Reshaping a nanobody against a Phytoplasma cold shock domain protein

The target is a cold shock domain-containing protein from Phytoplasma, possibly just one domain of it: MEKQTKVKWQGTTKWFNTQKSFGFIKGATPIGEIPTSEIAEQFGVDASEIDQLVDKRVKEEDDLFCHANNIIQGNTKPLPGHYQNSRYKKLEENDKVEFFIKLVNGREQACFIVLV

The starting binder is a nanobody, numbered sequentially rather than by an antibody scheme: QVQLVESGGGLVQAGGSLRLSCAASGYIFSIYIMGWFRQAPGKEREGVAAMRRVSGSTLYADSVKGRFTISRDKGKNTVYLQMDSLKPEDTATYYCAASLFADWNAERLQWGQGTQVTVSS

Modelled complex:
């Protein structure tokens, strides 16, 4: 059984349009490698979704597209009591996020996005 | 895939202080939240304090607010529990815990082995 890892990234929300359900992350920077088996367990996904993940940017200087559907639902709930964040899938300017990057039909986007 | 190692437990007189430490190792970038639970004999394990790894936002059980402080060592994924004004009812096994799921759900936490804190009257 082959052991594989994928790069995990951190970044900051540049802007996000909640009505259109998309936005951009700036400053995407690798922070480490996570075993693919751990990614599958943490996010409940199969090998085909993990195979889409990339370890390098197409263009390092570009902002990174993110869609609300790729924000982790239920698992991004803040600690109780003191976070005023909605559990709706949205980001706000300057939110700190951790994520993976997928490449679908030549297009980069953030996925498994977690507000940290 | 992550390991948690606690230290700092012991015997202390009522009114005293102890500082617990928990060092995380392994795939530490999988950790979103770290914190502490405790369990006295014959009782259910209860949450004490938690902290988000990156933002540092904290949560405390009402029974320890103002007496216990959770903190962290920047960049090393070590959390601490400073316990001041200790009472005999604080006697318990204290467990470090980490969440890989961005929530604080006891059923899905990674656990340390525990360290004993005994507060004598």
């Amino acid at each position: 059984m082959e052991k594989q890892t994928k790069v995990k990234w951190q970044g900051t929300t540049k802007w996000f349009n909640t009505q259109k359900s998309f936005g951009f992350i700036k400053g995407a920077t690798p922070i480490g490698e996570i075993p693919t088996s751990e990614i599958a367990e943490q996010f409940g996904v199969d090998a085909s979704e993990i195979d889409q993940l990339v370890d390098k940017r197409v263009k390092e200087e570009d902002d990174l597209f993110c869609h609300a559907n790729n924000i982790i639902q239920g698992n991004t709930k803040p600690l109780p009591g003191h976070y005023q964040n909605s559990r709706y899938k949205k980001l706000e300017e300057n939110d700190k996020v951790e994520f993976f990057i997928k490449l679908v039909n030549g297009r980069e986007q953030a996925c498994f996005i977690v507000l940290v | 895939q992550v390991q948690l190692v606690e230290s700092g437990g012991g015997l202390v007189q009522a009114g005293g202080s102890l500082r617990l430490s928990c060092a995380a190792s392994g795939y530490i970038f999988s950790i979103y939240i770290m914190g502490w639970f405790r369990q006295a004999p014959g009782k259910e394990r209860e949450g004490v304090a938690a902290m988000r790894r990156v933002s540092g936002s904290t949560l405390y059980a009402d029974s320890v607010k103002g007496r216990f402080t959770i903190s962290r060592d920047k960049g090393k994924n070590t959390v601490y529990l400073q316990m001041d004004s200790l009472k005999p009812e604080d006697t318990a096994t204290y467990y470090c815990a980490a969440s890989l799921f961005a929530d604080w759900n006891a059923e899905r936490l990674q656990w340390g082995q525990g360290t004993q804190v005994t507060v004598s009257s």

Every structure and outcome here is computed, not measured.

The nanobody starts with all three loops on the target. In CDR1, Y27 and F29 rest on the target's strand residues P35 and I31, and S30 hydrogen-bonds to its helical E38 and Q42. The binder's Y32 and F29 backbone hydrogen-bond to target K8. In CDR2, R53 forms a salt bridge with target E98, while V54 and S55 meet target V116. In CDR3, L100 and F101 lie against target Q42. Each step makes one or more swaps in the template, the best design so far.

What happens with S55D/S57G/F101Y? The binder's S55 pairs backbone to backbone with target V116, S57 has no lasting contact, and F101 leans on target Q42. The modelled interface deteriorates, and no reliable binding arrangement emerges. With the swaps made together, none can be singled out.

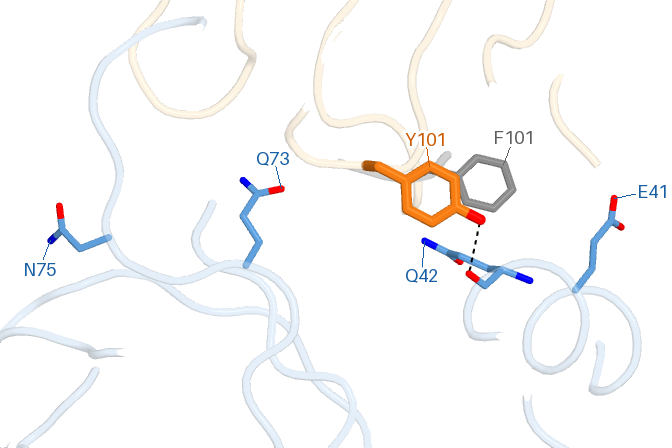
F101Y near target E41, Q42, Q73 and N75, with the old side chain gray, the new one orange and target residues blue. The close-ups each come from a single predicted structure, whose polar contacts are dashed; a bond that most other predictions lack is treated as absent in the text.

How does R52K fare, where the CDR2 arginine only grazes target T76, L115 and V116? The modelled interface improves, and this becomes the template. Lysine keeps the positive charge and still just brushes L115 and V116. Its smaller tip may fit more easily, though the contacts offer no clear explanation.

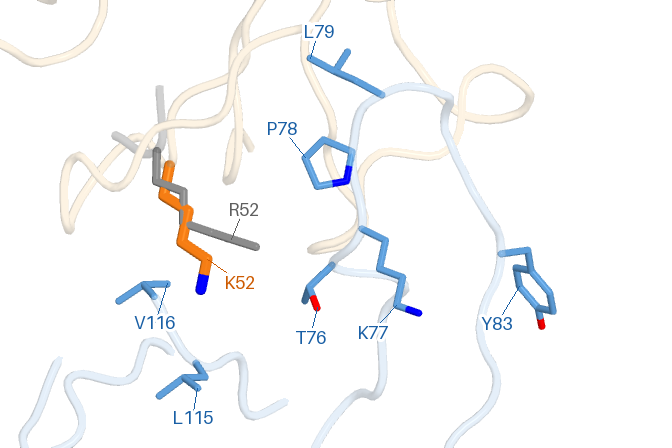
R52K beside target T76, P78, L115 and V116.

Can F101L stand in for the ring that lies against target Q42? The modelled interface deteriorates. Leucine still rests on Q42, but the binder's S30 loses its hydrogen bond to target E38. The shorter, branched side chain may cover this helix less well.

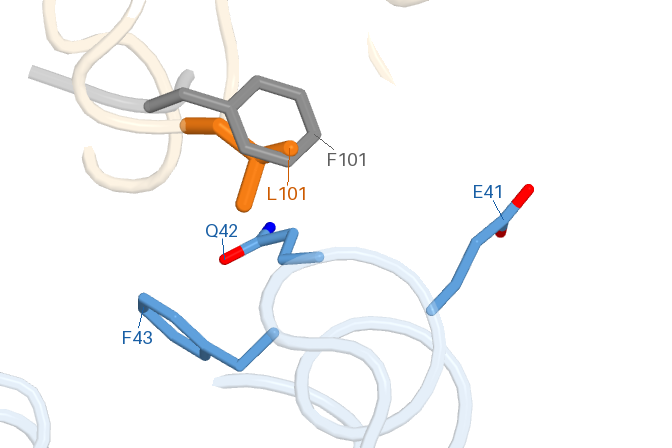
F101L beside target E41, Q42 and F43.

What about K52R/L100S/N105D? The binder's K52 brushes target L115 and V116, L100 sits against target Q42, and N105 skims target G81 and Y83. Here the modelled interface deteriorates, with no dependable placement of the nanobody. The starting design docked with R52, so the CDR3 swaps probably contribute, through lost packing or added negative charge.

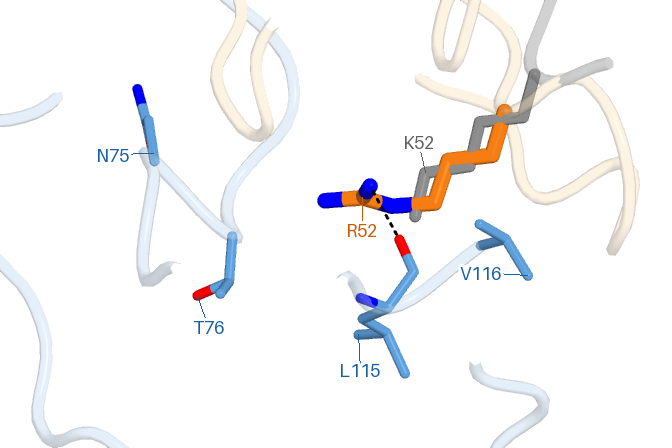
K52R near target N75, T76, L115 and V116.

Does D103N matter, at a CDR3 position with no lasting target contact? The modelled interface is essentially unchanged, and the template stays. Asparagine just reaches the target's loop residue N75. The aspartate's charge seems to count for little here.

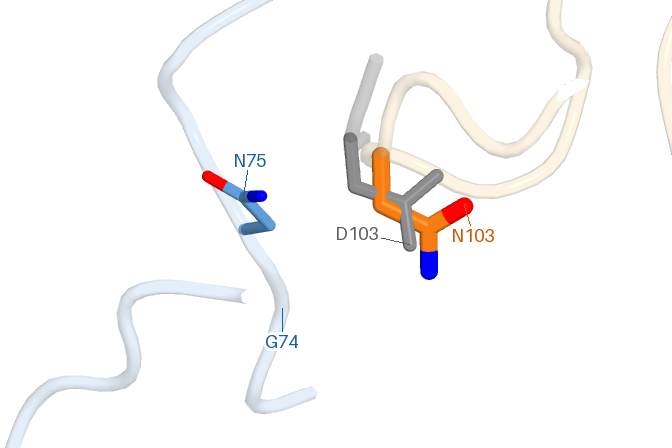
D103N near target G74 and N75.

Next door, W104 rests on target P78, so what does W104V do? The modelled interface deteriorates, and the nanobody finds no convincing position. Aromatic rings pack well against proline, and valine is probably too small to supply that surface.

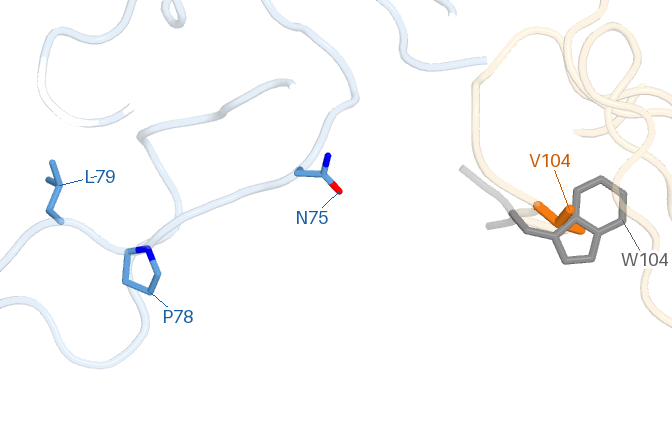
W104V near target N75, P78 and L79.

And W104G, which removes the side chain lying on target P78 altogether? Again the modelled interface deteriorates. Glycine makes no lasting contact, and the nanobody shifts. Its Y27, L100 and F101 gain contacts with target E33, Q42 and E41, respectively, but S30 loses its bond to target Q42, Y32 its packing on target K8, and L59 its packing on target P78. Both small replacements suggest that tryptophan's bulk helps seat this template.

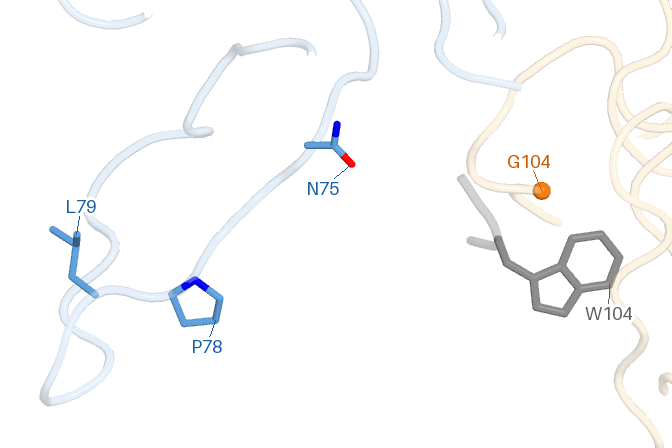
W104G near target N75, P78 and L79.

What comes of Y27R/F29I/N105Y? The binder's Y27 lies on target P35, F29 bonds through its backbone to target K8, and N105 skims target G81 and Y83. The modelled interface improves greatly, and all three swaps enter the template. R27 lies along target I34 and P35 and forms a salt bridge with E38. I29 keeps the backbone bond and nestles against target G32 and I34, while Y105 meets target Y83. The binder's S30 gives up its bond to target Q42. Charge pairing and closer hydrophobic packing plausibly help, but this step cannot divide the credit.

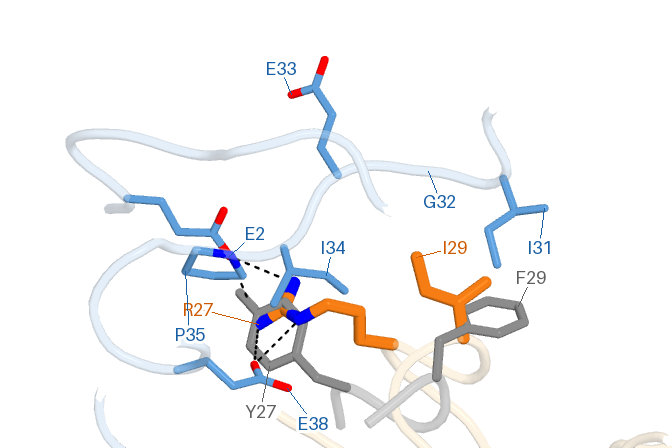
F29I and Y27R beside target G32, I34, P35 and E38.

The binder's S30 still hydrogen-bonds to target E38, so how does S30D turn out? The modelled interface deteriorates sharply, leaving no trustworthy arrangement. Aspartate puts a negative charge next to that glutamate, and repulsion is the likely cause.

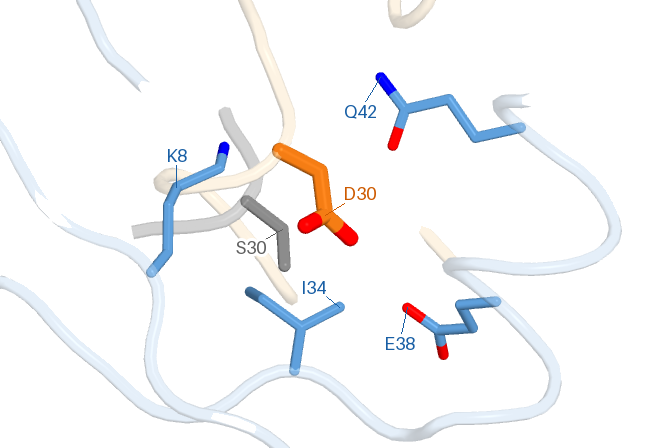
S30D near target K8, I34, E38 and Q42.

Where does Y32W/R53L/F101H lead? The binder's Y32 hydrogen-bonds to target K8 and packs against K8, V114 and V116. R53 pairs with target E98, and F101 covers target E41 and Q42. The result is a large deterioration of the modelled interface, with no reliable docking. Leucine cannot make the salt bridge and tryptophan lacks tyrosine's hydroxyl, but their effects cannot be separated from the histidine's.

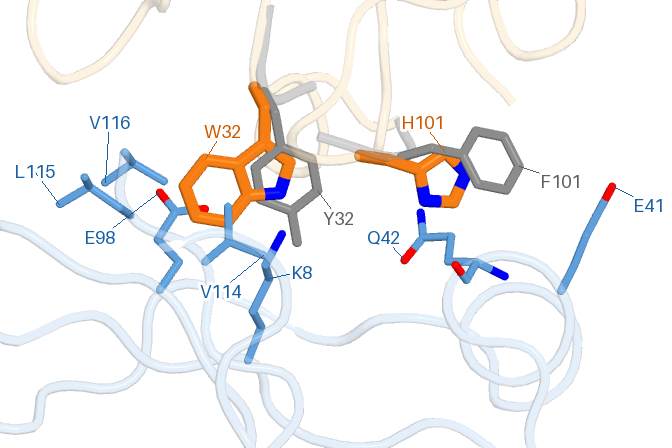
Y32W and F101H near target K8, E41, Q42, V114 and V116, with the variant laid onto the earlier design's pose.

How about Y32E/A102P/Y105L? The binder's Y32 spans target K8, V114 and V116, A102 also touches V114, and Y105 rests on target Y83. The modelled interface deteriorates severely, and no placement is convincing. Glutamate beside hydrophobic valines and the target's acidic E98 is a plausible cause, though the other swaps could contribute.

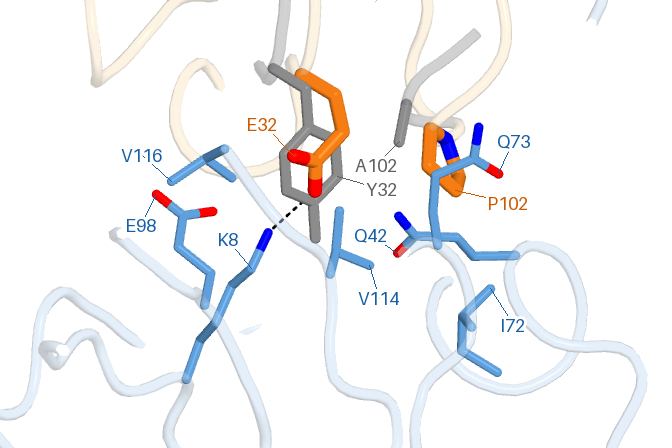
Y32E and A102P near target K8, I72, E98, V114 and V116.

What does Y32V do by itself to the position linking target K8 with V114 and V116? The modelled interface deteriorates markedly. Valine still meets both target valines but loses K8. The binder's K52 also loses a hydrogen bond it now makes to the target's L115 backbone, and A102 leaves target V114. New contacts from L59, L100 and W104 to target K77, Q42 and P78, respectively, do not compensate. Hydrophobicity alone seems insufficient, with tyrosine's reach and hydroxyl probably needed as well.

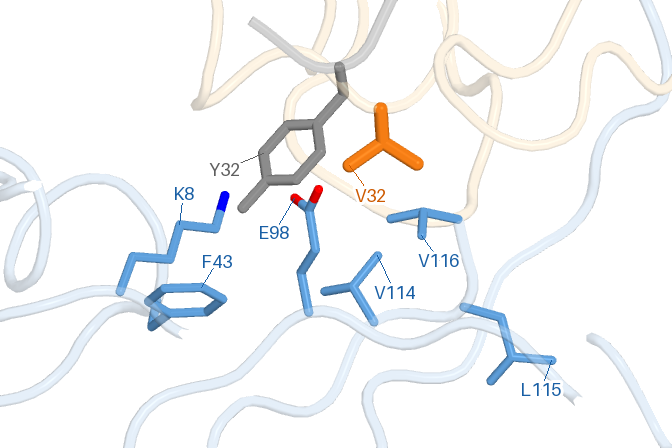
Y32V near target K8, E98, V114 and V116.

What of S55L, where the serine holds the target's V116 backbone through both its own backbone and its hydroxyl? The modelled interface deteriorates. The backbone pairing survives, and the binder's L100 gains a backbone bond to target Q42, but leucine cannot replace the hydroxyl's bond. A small polar group appears better suited to this exposed backbone.

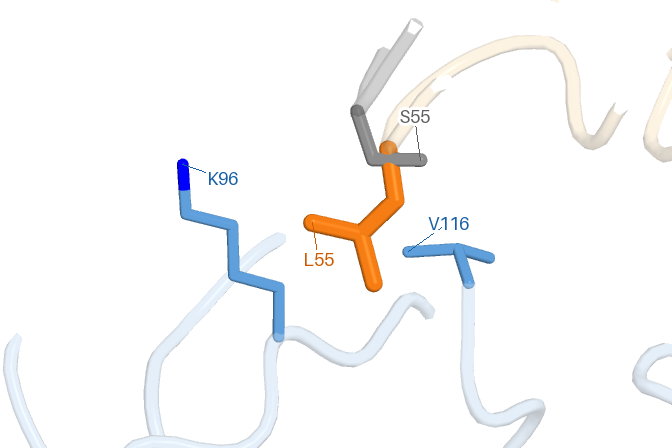
S55L near target K96 and V116.

How does Y105I compare with the tyrosine that lies on target Y83? The modelled interface holds about level, and the template keeps tyrosine. Isoleucine makes no lasting target contact, so the packing on Y83 appears dispensable. This hints that the CDR1 swaps supplied much of the gain from Y27R/F29I/N105Y.

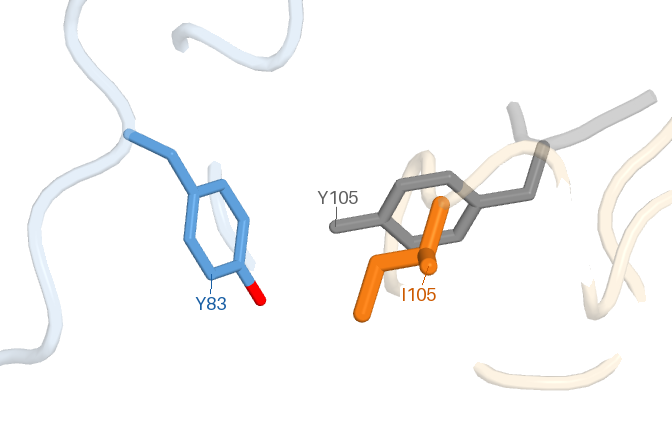
Y105I near target Y83.

What follows from F101R, replacing the ring over target E41 and Q42? The modelled interface improves, making this the new template. Arginine keeps the packing on both residues and adds a hydrogen bond to the E41 backbone, although the binder's S30 loses its bond to target E38. Unlike the leucine tried earlier, arginine combines a long stem with a positive, hydrogen-bonding tip, which probably suits this acidic helix.

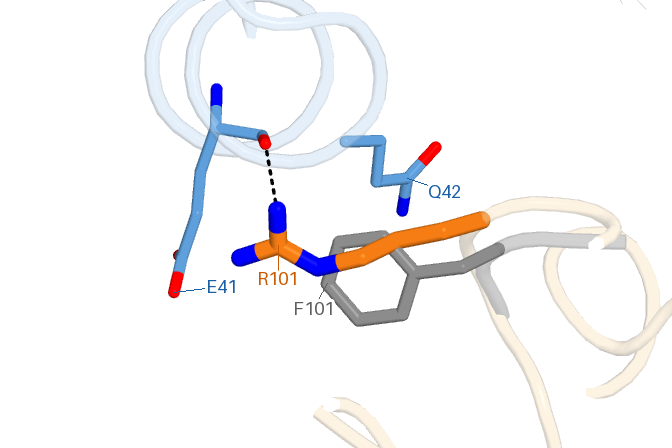
F101R beside target E41 and Q42.

What does A102P do alone, where alanine touches target V114? There is no appreciable change in the modelled interface, so alanine stays. Proline contacts target I72 as well as V114, and the binder's S30 regains its bond to target E38. Extra contacts need not bring a gain. Proline's acceptance here also points toward Y32E as the main trouble in Y32E/A102P/Y105L, though the template has since changed.

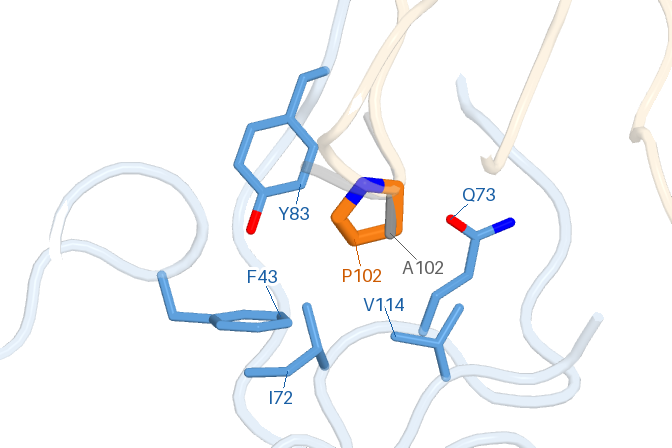
A102P near target F43, I72, Y83 and V114.

How does S30G/V54I/W104F play out? In this template S30 lightly touches target K8, I34, E38 and Q42, V54 rests on target V116, and W104 only skims target L79 and P80. The modelled interface deteriorates substantially. G30 still grazes K8 and Q42, I54 stays on V116, and F104 settles against target Y83. These contacts do not explain so large a loss. Changes in loop flexibility or internal support are possible.

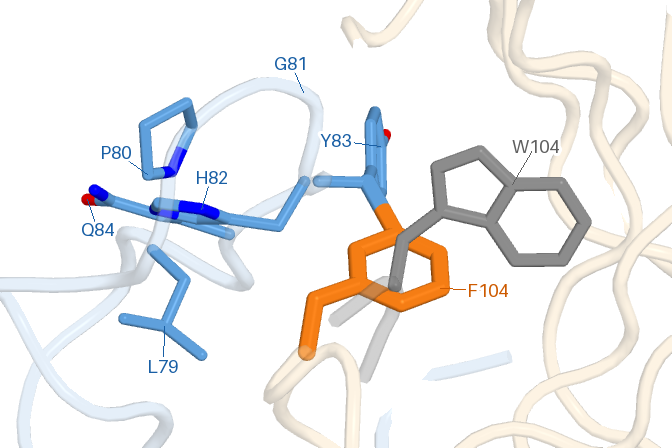
W104F near target L79, P80 and Y83.

What is the effect of I29V/K52Y/R101Q? The binder's I29 packs against target G32 and I34 and bonds through its backbone to target K8. K52 lies on target P78 and bonds to the L115 backbone, while R101 holds target E41 and Q42. A steep deterioration of the modelled interface follows, with no dependable arrangement. Trimming a hydrophobic side chain and removing two positive charges disturbs all three loops, so the blame cannot be assigned.

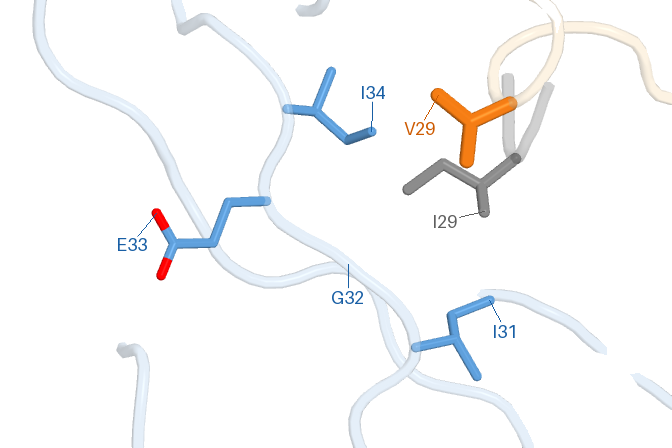
I29V near target I31, G32, E33 and I34.

And D103Y, at the position where aspartate has no lasting target contact? The modelled interface deteriorates, even though tyrosine now packs against target G74 and N75. Since asparagine was tolerated, the ring's bulk is a likelier cause than the lost charge, but the contacts do not settle it.

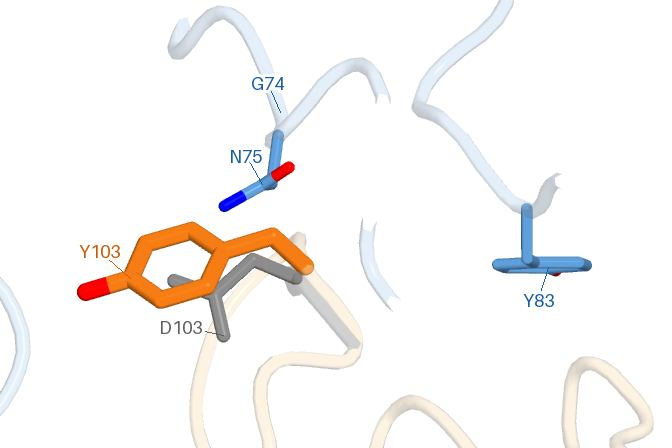
D103Y near target G74, N75 and Y83.

The best design overall is the template produced by the F101R step, carrying Y27R/F29I/R52K/F101R/N105Y. Its modelled interface is confidently predicted and greatly improved over the start.

Its sequence is: QVQLVESGGGLVQAGGSLRLSCAASGRIISIYIMGWFRQAPGKEREGVAAMKRVSGSTLYADSVKGRFTISRDKGKNTVYLQMDSLKPEDTATYYCAASLRADWYAERLQWGQGTQVTVSS

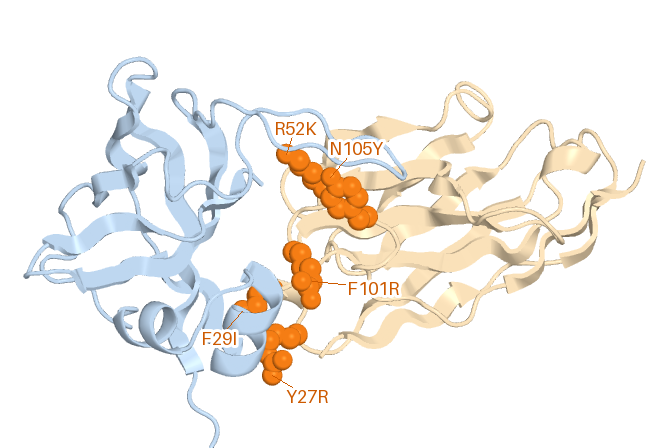
The whole final complex, with the target pale blue, the binder pale orange and side chains that differ from the start as orange spheres.

So what does this target want from a binder? The predictions favor long, positive side chains facing its acidic helix: arginine at binder position 27 for target E38, and at 101 for target E41 and Q42. They favor tyrosine at 32, joining target K8 to V114 and V116, and serine at 55 for the V116 backbone. Lysine is preferred to arginine at 52, where it meets target P78 and the L115 backbone.

The favored design also keeps R53 paired with target E98. Its hydrophobic packing comes from I29 on target G32 and I34, V54 on V116, L59 on P78 and L79, L100 on Q42, and A102 on V114. Of these only A102 was swapped alone, so the individual worth of the others, like that of R27 and R53, is inferred.

The predictions leave room for proline at binder position 102, asparagine at 103 and isoleucine at 105. They disfavor aspartate at 30 beside target E38, valine at 32, leucine at 55 or 101, tyrosine at 103, and a small residue in place of W104. Matching charge and preserving hydrogen bonds to target K8 and the V116 backbone appear to matter more than simply adding contacts.